# Substitutions in a minibinder against a Bacillota metal-binding protein

A tryptophan, the only one in the target sequence, lay in a loop at the site examined here, among aromatic and charged neighbours. The target was a metal-binding protein from Bacillota, or possibly one domain of it, and the binder was a helical, 76-residue minibinder.

Target sequence: MDLVKEAIFLGFSGAAVMDTKELVFVPEYRTFCEENLCGCYNVNPACPPESGTAEEMKQRALQYEKTLVLQTMQEDMHDSAQYKKDKLLQNKMTEELAEKMKAEGKTDILIMSAGPYKHNSCMSAYCVDAQKMADAAGMLCWTDDGMVRYFSQILFHE

Starting binder sequence: GMEEIVEQLRSFVEKVIEKQKEDPEKRERGEELLKELDETDDLDDMEYIFFAARRIGGVKIKPEYHLLLQVLIFHP

This is the structural model for those sequences.
């Protein structure tokens, strides 16, 4: 399976494979989980503290040699309900691609979702710097072009 | 924490207001967003305020705002 071509066929606006070791982990991001800003701390087993410390989650991610970085891009529609819908769409499409990967024998994979989603921890729980991830993947991230971009990752073995 | 996120968002909106000071409608909209920011502690409202301020325009998204965006974009 050509993962990038399959992701584009499913409707992602961008997809790239890169080495997981190119990710930048910022352990200071853990304090925002611990302050429970999103409401998932100590509630979702895939979130801290049950999911692990920043270092433990970093090492978990680094067990996978490759990451598939996935992007959707939407015109900014200026309301919070649309932003939530767009995050949900990113996560649903990521789940669909992950199921295709598993059906083709890639059964040991790790998903970093766009915000917490089902049993998946988000990139912020892994303390991944999203702008630097996008830079390494050759993608635009946060910019002034009137678009809102969402990201997820599927980590896998080479 | 939250205070740091609020301060970064306030700084972004204030810079938008300064850049658009010659446009009364855009300046007034920016001032409304500052008032909304003072009245909320909800990340959904802050996310809206950020994108509304970006739509007013005039301020580039520089690395100093990446922590703010990391928090606002990756919440449920």
């Amino acid at each position: 399976m050509d993962l990038v071509k399959e992701a584009i066929f499913l409707g992602f606006s961008g997809a790239a494979v890169m080495d997981t070791k190119e990710l930048v982990f910022v352990p200071e991001y853990r304090t925002f989980c611990e302050e429970n800003l999103c409401g998932c701390y100590n509630v979702n087993p895939a979130c801290p503290p049950e999911s692990g410390t920043a270092e433990e989650m970093k090492q978990r991610a680094l067990q996978y040699e490759k990451t598939l970085v996935l992007q959707t891009m939407q015109e900014d529609m200026h309301d919070s309900a649309q932003y939530k819908k767009d995050k949900l769409l990113q996560n649903k499409m990521t789940e669909e691609l992950a199921e295709k990967m598993k059906a083709e024998g890639k059964t040991d994979i790790l998903i970093m979702s766009a915000g917490p989603y089902k049993h998946n921890s988000c990139m912020s729980a892994y303390c991944v710097d999203a702008q630097k991830m996008a830079d390494a993947a050759g993608m635009l991230c946060w910019t002034d072009d009137g678009m809102v971009r969402y990201f997820s990752q599927i980590l896998f073995h080479e | 924490g939250m205070e740091e996120i609020v301060e970064q968002l306030r700084s972004f909106v204030e810079k938008v207001i300064e850049k658009q000071k010659e446009d009364p409608e855009k300046r007034e909209r920016g001032e409304e967003l500052l008032k909304e920011l003072d009245e909320t502690d909800d990340l959904d409202d802050m996310e809206y305020i950020f994108f509304a301020a970006r739509r007013i325009g005039g301020v580039k998204i520089k690395p100093e705002y990446h922590l703010l965006l990391q928090v606002l974009i990756f919440h449920p």

All structures and binding outcomes were predicted in silico, not measured. Each variant was made from, and compared with, the best binder so far, termed the parent sequence.

## R54H

R54H left predicted binding about the same and was not kept. In binder helix 3, Arg54 had formed a salt bridge with target Asp76 and hydrogen bonds to the target backbone at Thr143 and Met147. The shorter histidine bonded to target Asp144 instead, which may have compensated.

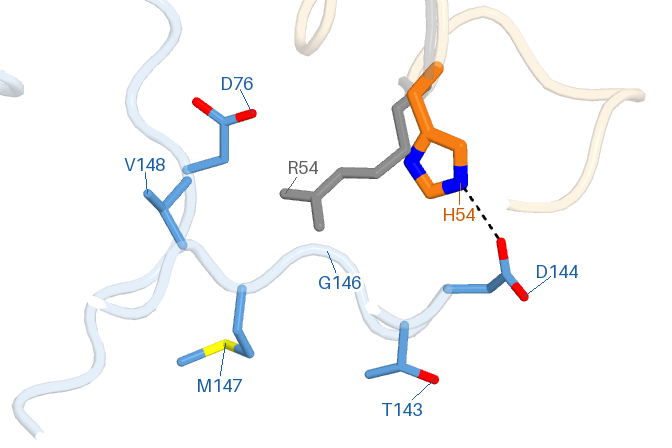
R54H near target Asp76, Thr143, Asp144 and Met147, with the old side chain gray, the new one orange and target residues blue. Only one of the repeated predictions is pictured each time, with dashes for its possible hydrogen bonds; the text follows the consensus of the predictions, so the two can differ.

## F51M + I61L + I73M

F51M + I61L + I73M greatly underperformed in silico and could not be placed reliably on the target. In the parent sequence, Phe51 had rested against target Asp76, Tyr83 and Val148, Ile61 against the target's Trp142 loop, and Ile73 against target Tyr150. All the replacements were hydrophobic, suggesting that shape mattered at one or more of these positions.

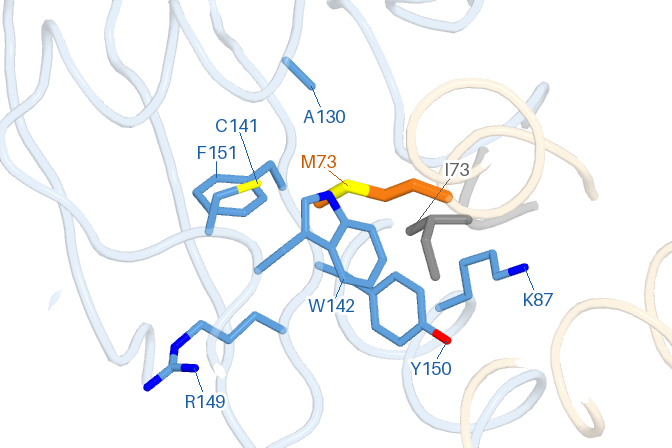
I73M with target Lys87, Trp142 and Tyr150.

## R55Q + L69P + I73H

R55Q + L69P + I73H was predicted to weaken binding. The binder shifted: residue 55 left target His78, residue 69 nearly lost target Trp142, and residue 73 gave up its backbone hydrogen bond to target Lys87. Proline may have distorted binder helix 4, although its effect was not isolated.

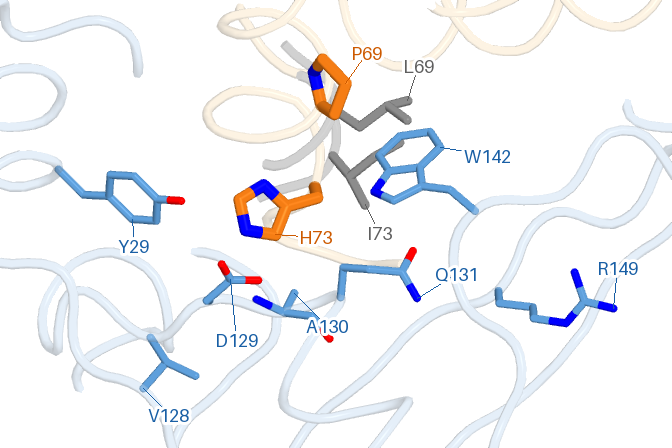
I73H and L69P with target Ala130, Gln131 and Trp142.

## F51Y + L69A + F74I

Predicted binding fell sharply with F51Y + L69A + F74I, and no dependable complex emerged. Binder Phe74 had nestled among target Ala114, Met123 and Ala130, while binder Leu69 had leaned on target Trp142. Smaller side chains may have left these surfaces poorly covered, but the added hydroxyl at binder position 51 could also have contributed.

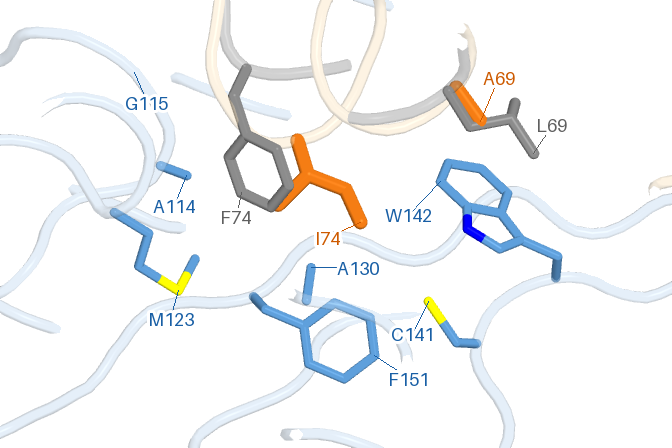
F74I and L69A with target Ala114, Met123, Ala130 and Trp142.

## F51L + R55Y + L67I

The variant F51L + R55Y + L67I underperformed in silico. Binder Leu51 retained target Tyr83 but no longer reached Asp76 or Val148. Binder Tyr55 lacked the hydrogen bond to target His78, and binder Ile67 kept target Phe32 while losing Tyr29. Any of these losses might have accounted for the decline.

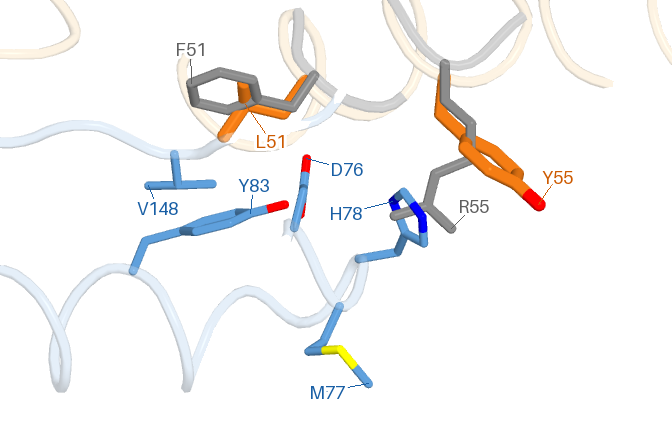
F51L and R55Y with target Asp76, His78, Tyr83 and Val148.

## R55K

R55K alone weakened predicted binding. The lysine, in binder helix 3, still lay against target His78 but no longer hydrogen-bonded to it, and the backbone bond from binder Ile73 to target Lys87 also disappeared. Positive charge was apparently not enough to replace arginine, whose flat guanidinium group offers more hydrogen-bond donors.

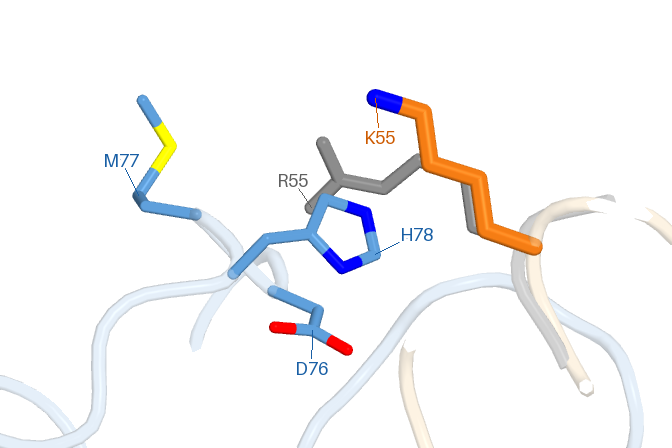
R55K with target Asp76, Met77 and His78.

## H66Y

H66Y outperformed the starting design in silico and became the parent sequence. The tyrosine, in binder helix 4, met target Gln131 and Trp142 just as histidine had, and binder Ile73 now also reached that tryptophan. Since the partners of the substituted residue were unchanged, the larger ring may simply have covered them better.

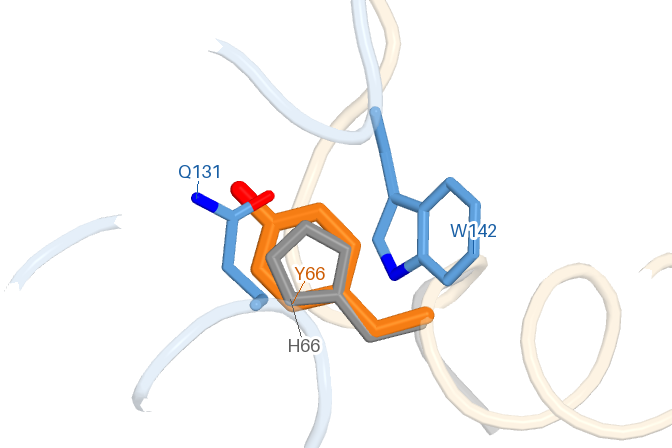
H66Y with target Gln131 and Trp142.

## I73Q + F74Y + P76N

I73Q + F74Y + P76N was predicted to strengthen binding, and all three substitutions were carried forward. Binder Gln73 stayed against target Tyr150 and added a hydrogen bond to Trp142. Binder Tyr74 preserved the ring's hydrophobic contacts and bonded, presumably through its hydroxyl, to the backbone of target Phe151. At the binder's C terminus, Asn76 gave up proline's contacts and made a backbone bond to target Lys87. Adding polar bonds while keeping the packing of helix 4 plausibly helped, though no single substitution could be credited.

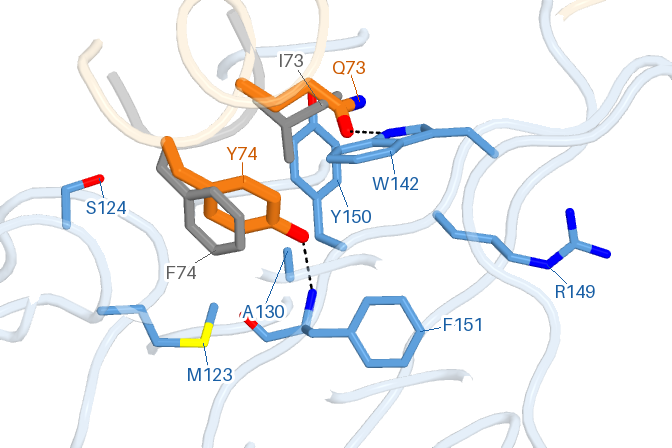
F74Y and I73Q with target Met123, Trp142, Tyr150 and Phe151.

## L72I

L72I made no appreciable difference in silico and was not retained. Leu72, in binder helix 4, had no persistent target partner, and isoleucine only grazed target Lys87, consistent with a position at the margin of the interface.

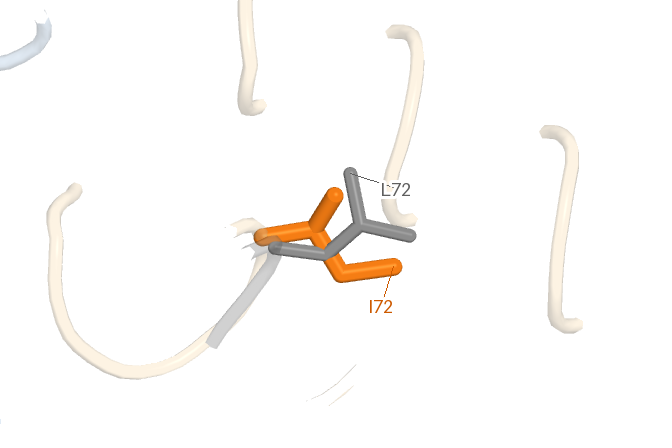
L72I, with no target residue near enough to be drawn.

## Y48L + Q70F + Q73S

Y48L + Q70F + Q73S underperformed severely in silico, leaving the binder's placement uncertain. Binder Tyr48 had spanned target His78, Asp79, Ser80 and Tyr83, and binder Gln70 had bonded to the target backbone at Val128 and Ala130. A phenylalanine side chain cannot make those bonds, and serine was probably too short to replace binder Gln73 beside target Trp142. These possible costs could not be separated.

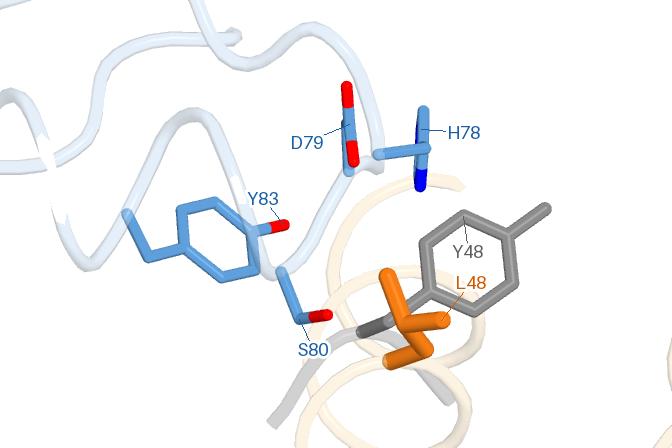
Y48L with target His78, Asp79, Ser80 and Tyr83.

## E25K + D44A + E47L

With E25K + D44A + E47L, predicted binding strengthened, and the variant became the parent sequence. In binder helix 3, Ala44 sat against target Ser80 and Lys84, while Leu47 stayed on target Tyr83 without glutamate's bond to Tyr150. Binder Asp42 took over the salt bridge to target Lys84, and binder Asp45 bonded to target Ser80. Nonpolar side chains flanked by acids may have suited this target helix better. Binder residue 25, in helix 2, made no lasting contact before or after, and its contribution was unknown.

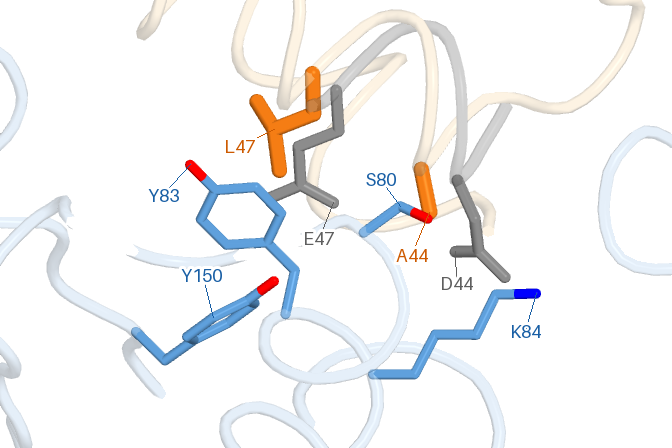
E47L and D44A with target Ser80, Tyr83, Lys84 and Tyr150.

## V71D + Y74K + N76Q

V71D + Y74K + N76Q was predicted to weaken binding greatly, and no trustworthy arrangement was found. Binder Val71 had touched target Phe32, and binder Tyr74 had lain among target Ala114, Met123, Trp142 and Tyr150. Burying charges against these largely nonpolar surfaces was probably costly. The accompanying change lengthened binder Asn76, which had bonded to target Lys87.

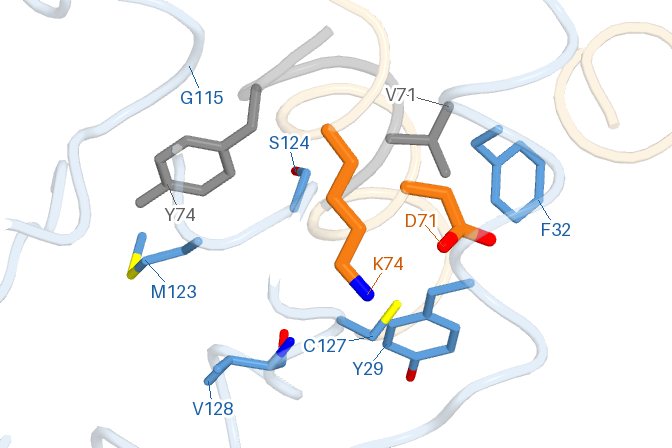
Y74K and V71D, superimposed on the parent sequence's pose, with target Tyr29, Phe32, Met123 and Ser124.

## I5V + R54I + Q70G

In silico, I5V + R54I + Q70G underperformed the parent sequence. Val5, in binder helix 1, fell short of target Phe32, and binder Ile54 could not keep the salt bridge that arginine now made with target Asp144. Binder Gly70 lost the bonds to the target backbone at Val128 and Ala130 and may also have loosened its own helix.

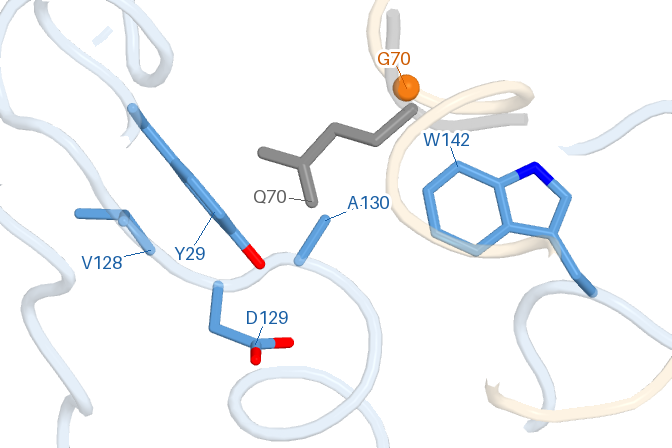
Q70G with target Val128, Ala130 and Trp142.

## L47V + Q73H + N76P

A large loss of predicted binding followed L47V + Q73H + N76P. Yet binder Val47 still met target Tyr83, binder His73 remained beside target Trp142 and Tyr150, and binder Pro76 bonded through its backbone to target Lys87. The hydrogen bond to target Trp142 disappeared, and binder Phe51 lost target Asp76 and Tyr83. Other contacts were gained, however, so the contacts did not fully explain the size of the drop.

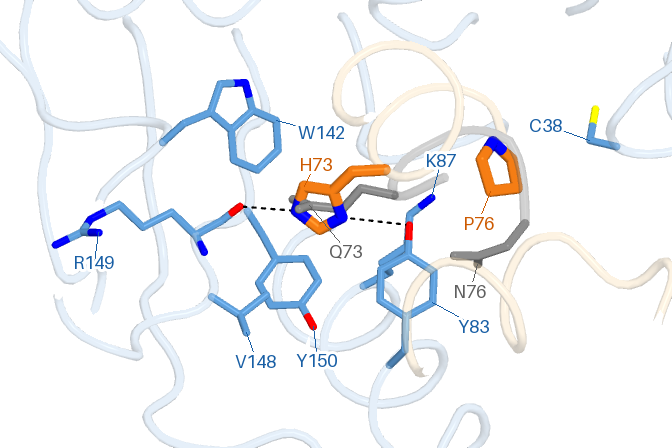
Q73H and N76P with target Tyr83, Lys87, Trp142 and Tyr150.

## R55E + V59F + Y66F

R55E + V59F + Y66F roughly matched the parent sequence in silico and was not adopted. Binder residue 55 exchanged its salt bridge with target Asp76 for a hydrogen bond to His78, which may have offset the charge reversal. Binder loop residue 59 remained peripheral. Binder Phe66 kept target Gln131 and Trp142, suggesting that the ring mattered more than the hydroxyl.

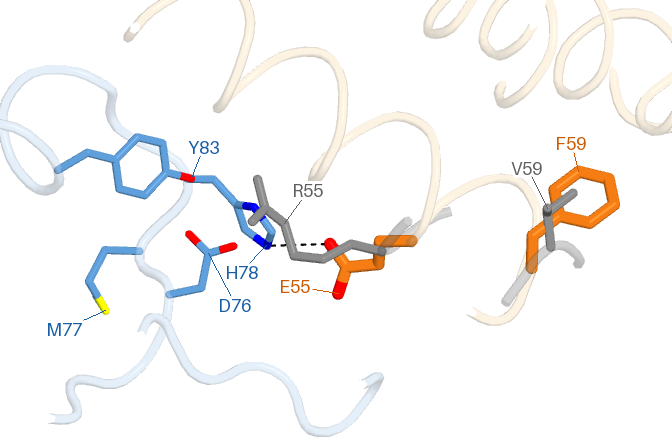
R55E and V59F with target Asp76, His78 and Tyr83.

## R55H + Q73D + H75I

R55H + Q73D + H75I underperformed by a wide margin in silico. Binder His75 had contacted target Phe32, Cys33 and Leu37 and bonded to Cys38 and Ser124, whereas isoleucine lay against target Ala130 and Trp142. Binder Asp73 gained a salt bridge with target Lys87 but lost its bonds to Trp142 and Arg149, and binder His55 made only a hydrogen bond to target Asp76. Displacement of the binder's tail was one plausible cause.

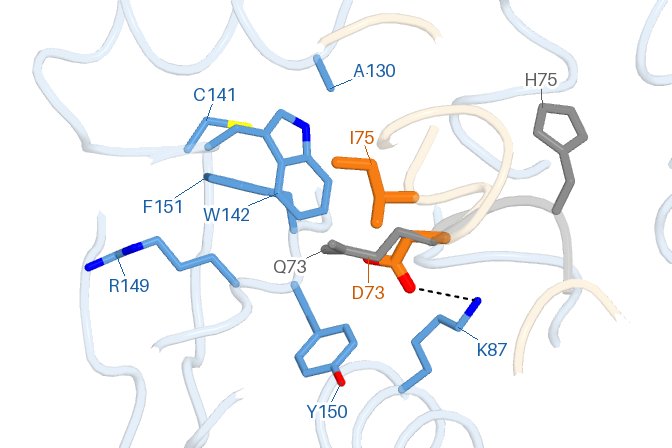
H75I and Q73D, with the earlier binder superimposed on the new pose, near target Lys87, Ala130, Trp142 and Tyr150.

## K60F + L67M + N76Q

Predicted binding was essentially unchanged by K60F + L67M + N76Q, so the parent sequence stood. Binder Phe60 still touched target Asp144, binder Met67 traded target Phe32 for Glu28 while keeping Tyr29, and binder Gln76 held target Lys87 through its backbone. These positions appeared to allow some variation.

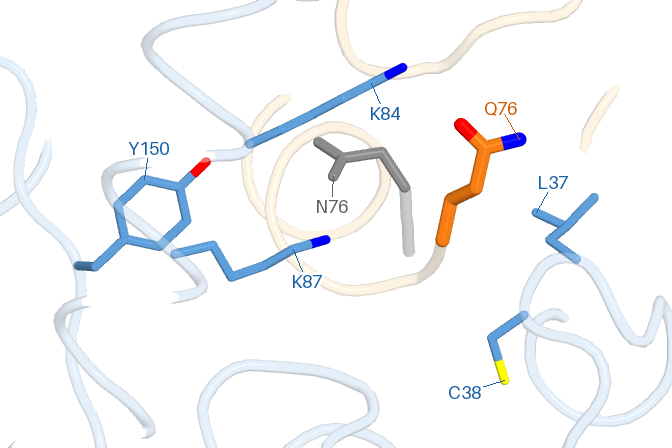
N76Q with target Cys38, Lys84 and Lys87.

## Final design and target preferences

The best design combined E25K + D44A + E47L + H66Y + I73Q + F74Y + P76N and far outperformed the starting design in silico.

Final binder sequence: GMEEIVEQLRSFVEKVIEKQKEDPKKRERGEELLKELDETDDLADMLYIFFAARRIGGVKIKPEYYLLLQVLQYHN

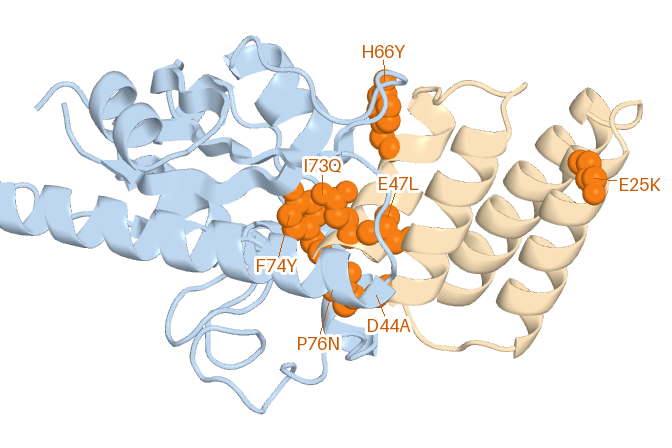
The final complex, with the target pale blue, the binder pale orange and side chains that differ from the start as orange spheres.

The predictions favored a binder whose helix 4 combined aromatic packing with hydrogen bonds around target Trp142. The clearest preference was for tyrosine over histidine at binder position 66, where phenylalanine also appeared acceptable. Combined variants, which gave less certain evidence, supported binder Leu69 and Val71 on the target's aromatic rings, and binder Gln70, Gln73 and Tyr74 for bonds to its backbone. In the binder's loops, Ile61 lay along the target's Trp142 loop and His75 reached target Cys38 and Ser124.

In binder helix 3, the predictions favored nonpolar Ala44 and Leu47, aromatic Tyr48 and Phe51, and arginine over lysine at position 55. Binder positions 54, 59, 60, 67, 72 and 76 each accepted at least one alternative. Variants with charges at binder positions 71 and 74, proline within helix 4, or replacements for Phe51, Gln70 or Gln73 were all disfavored in silico, although each carried other substitutions as well.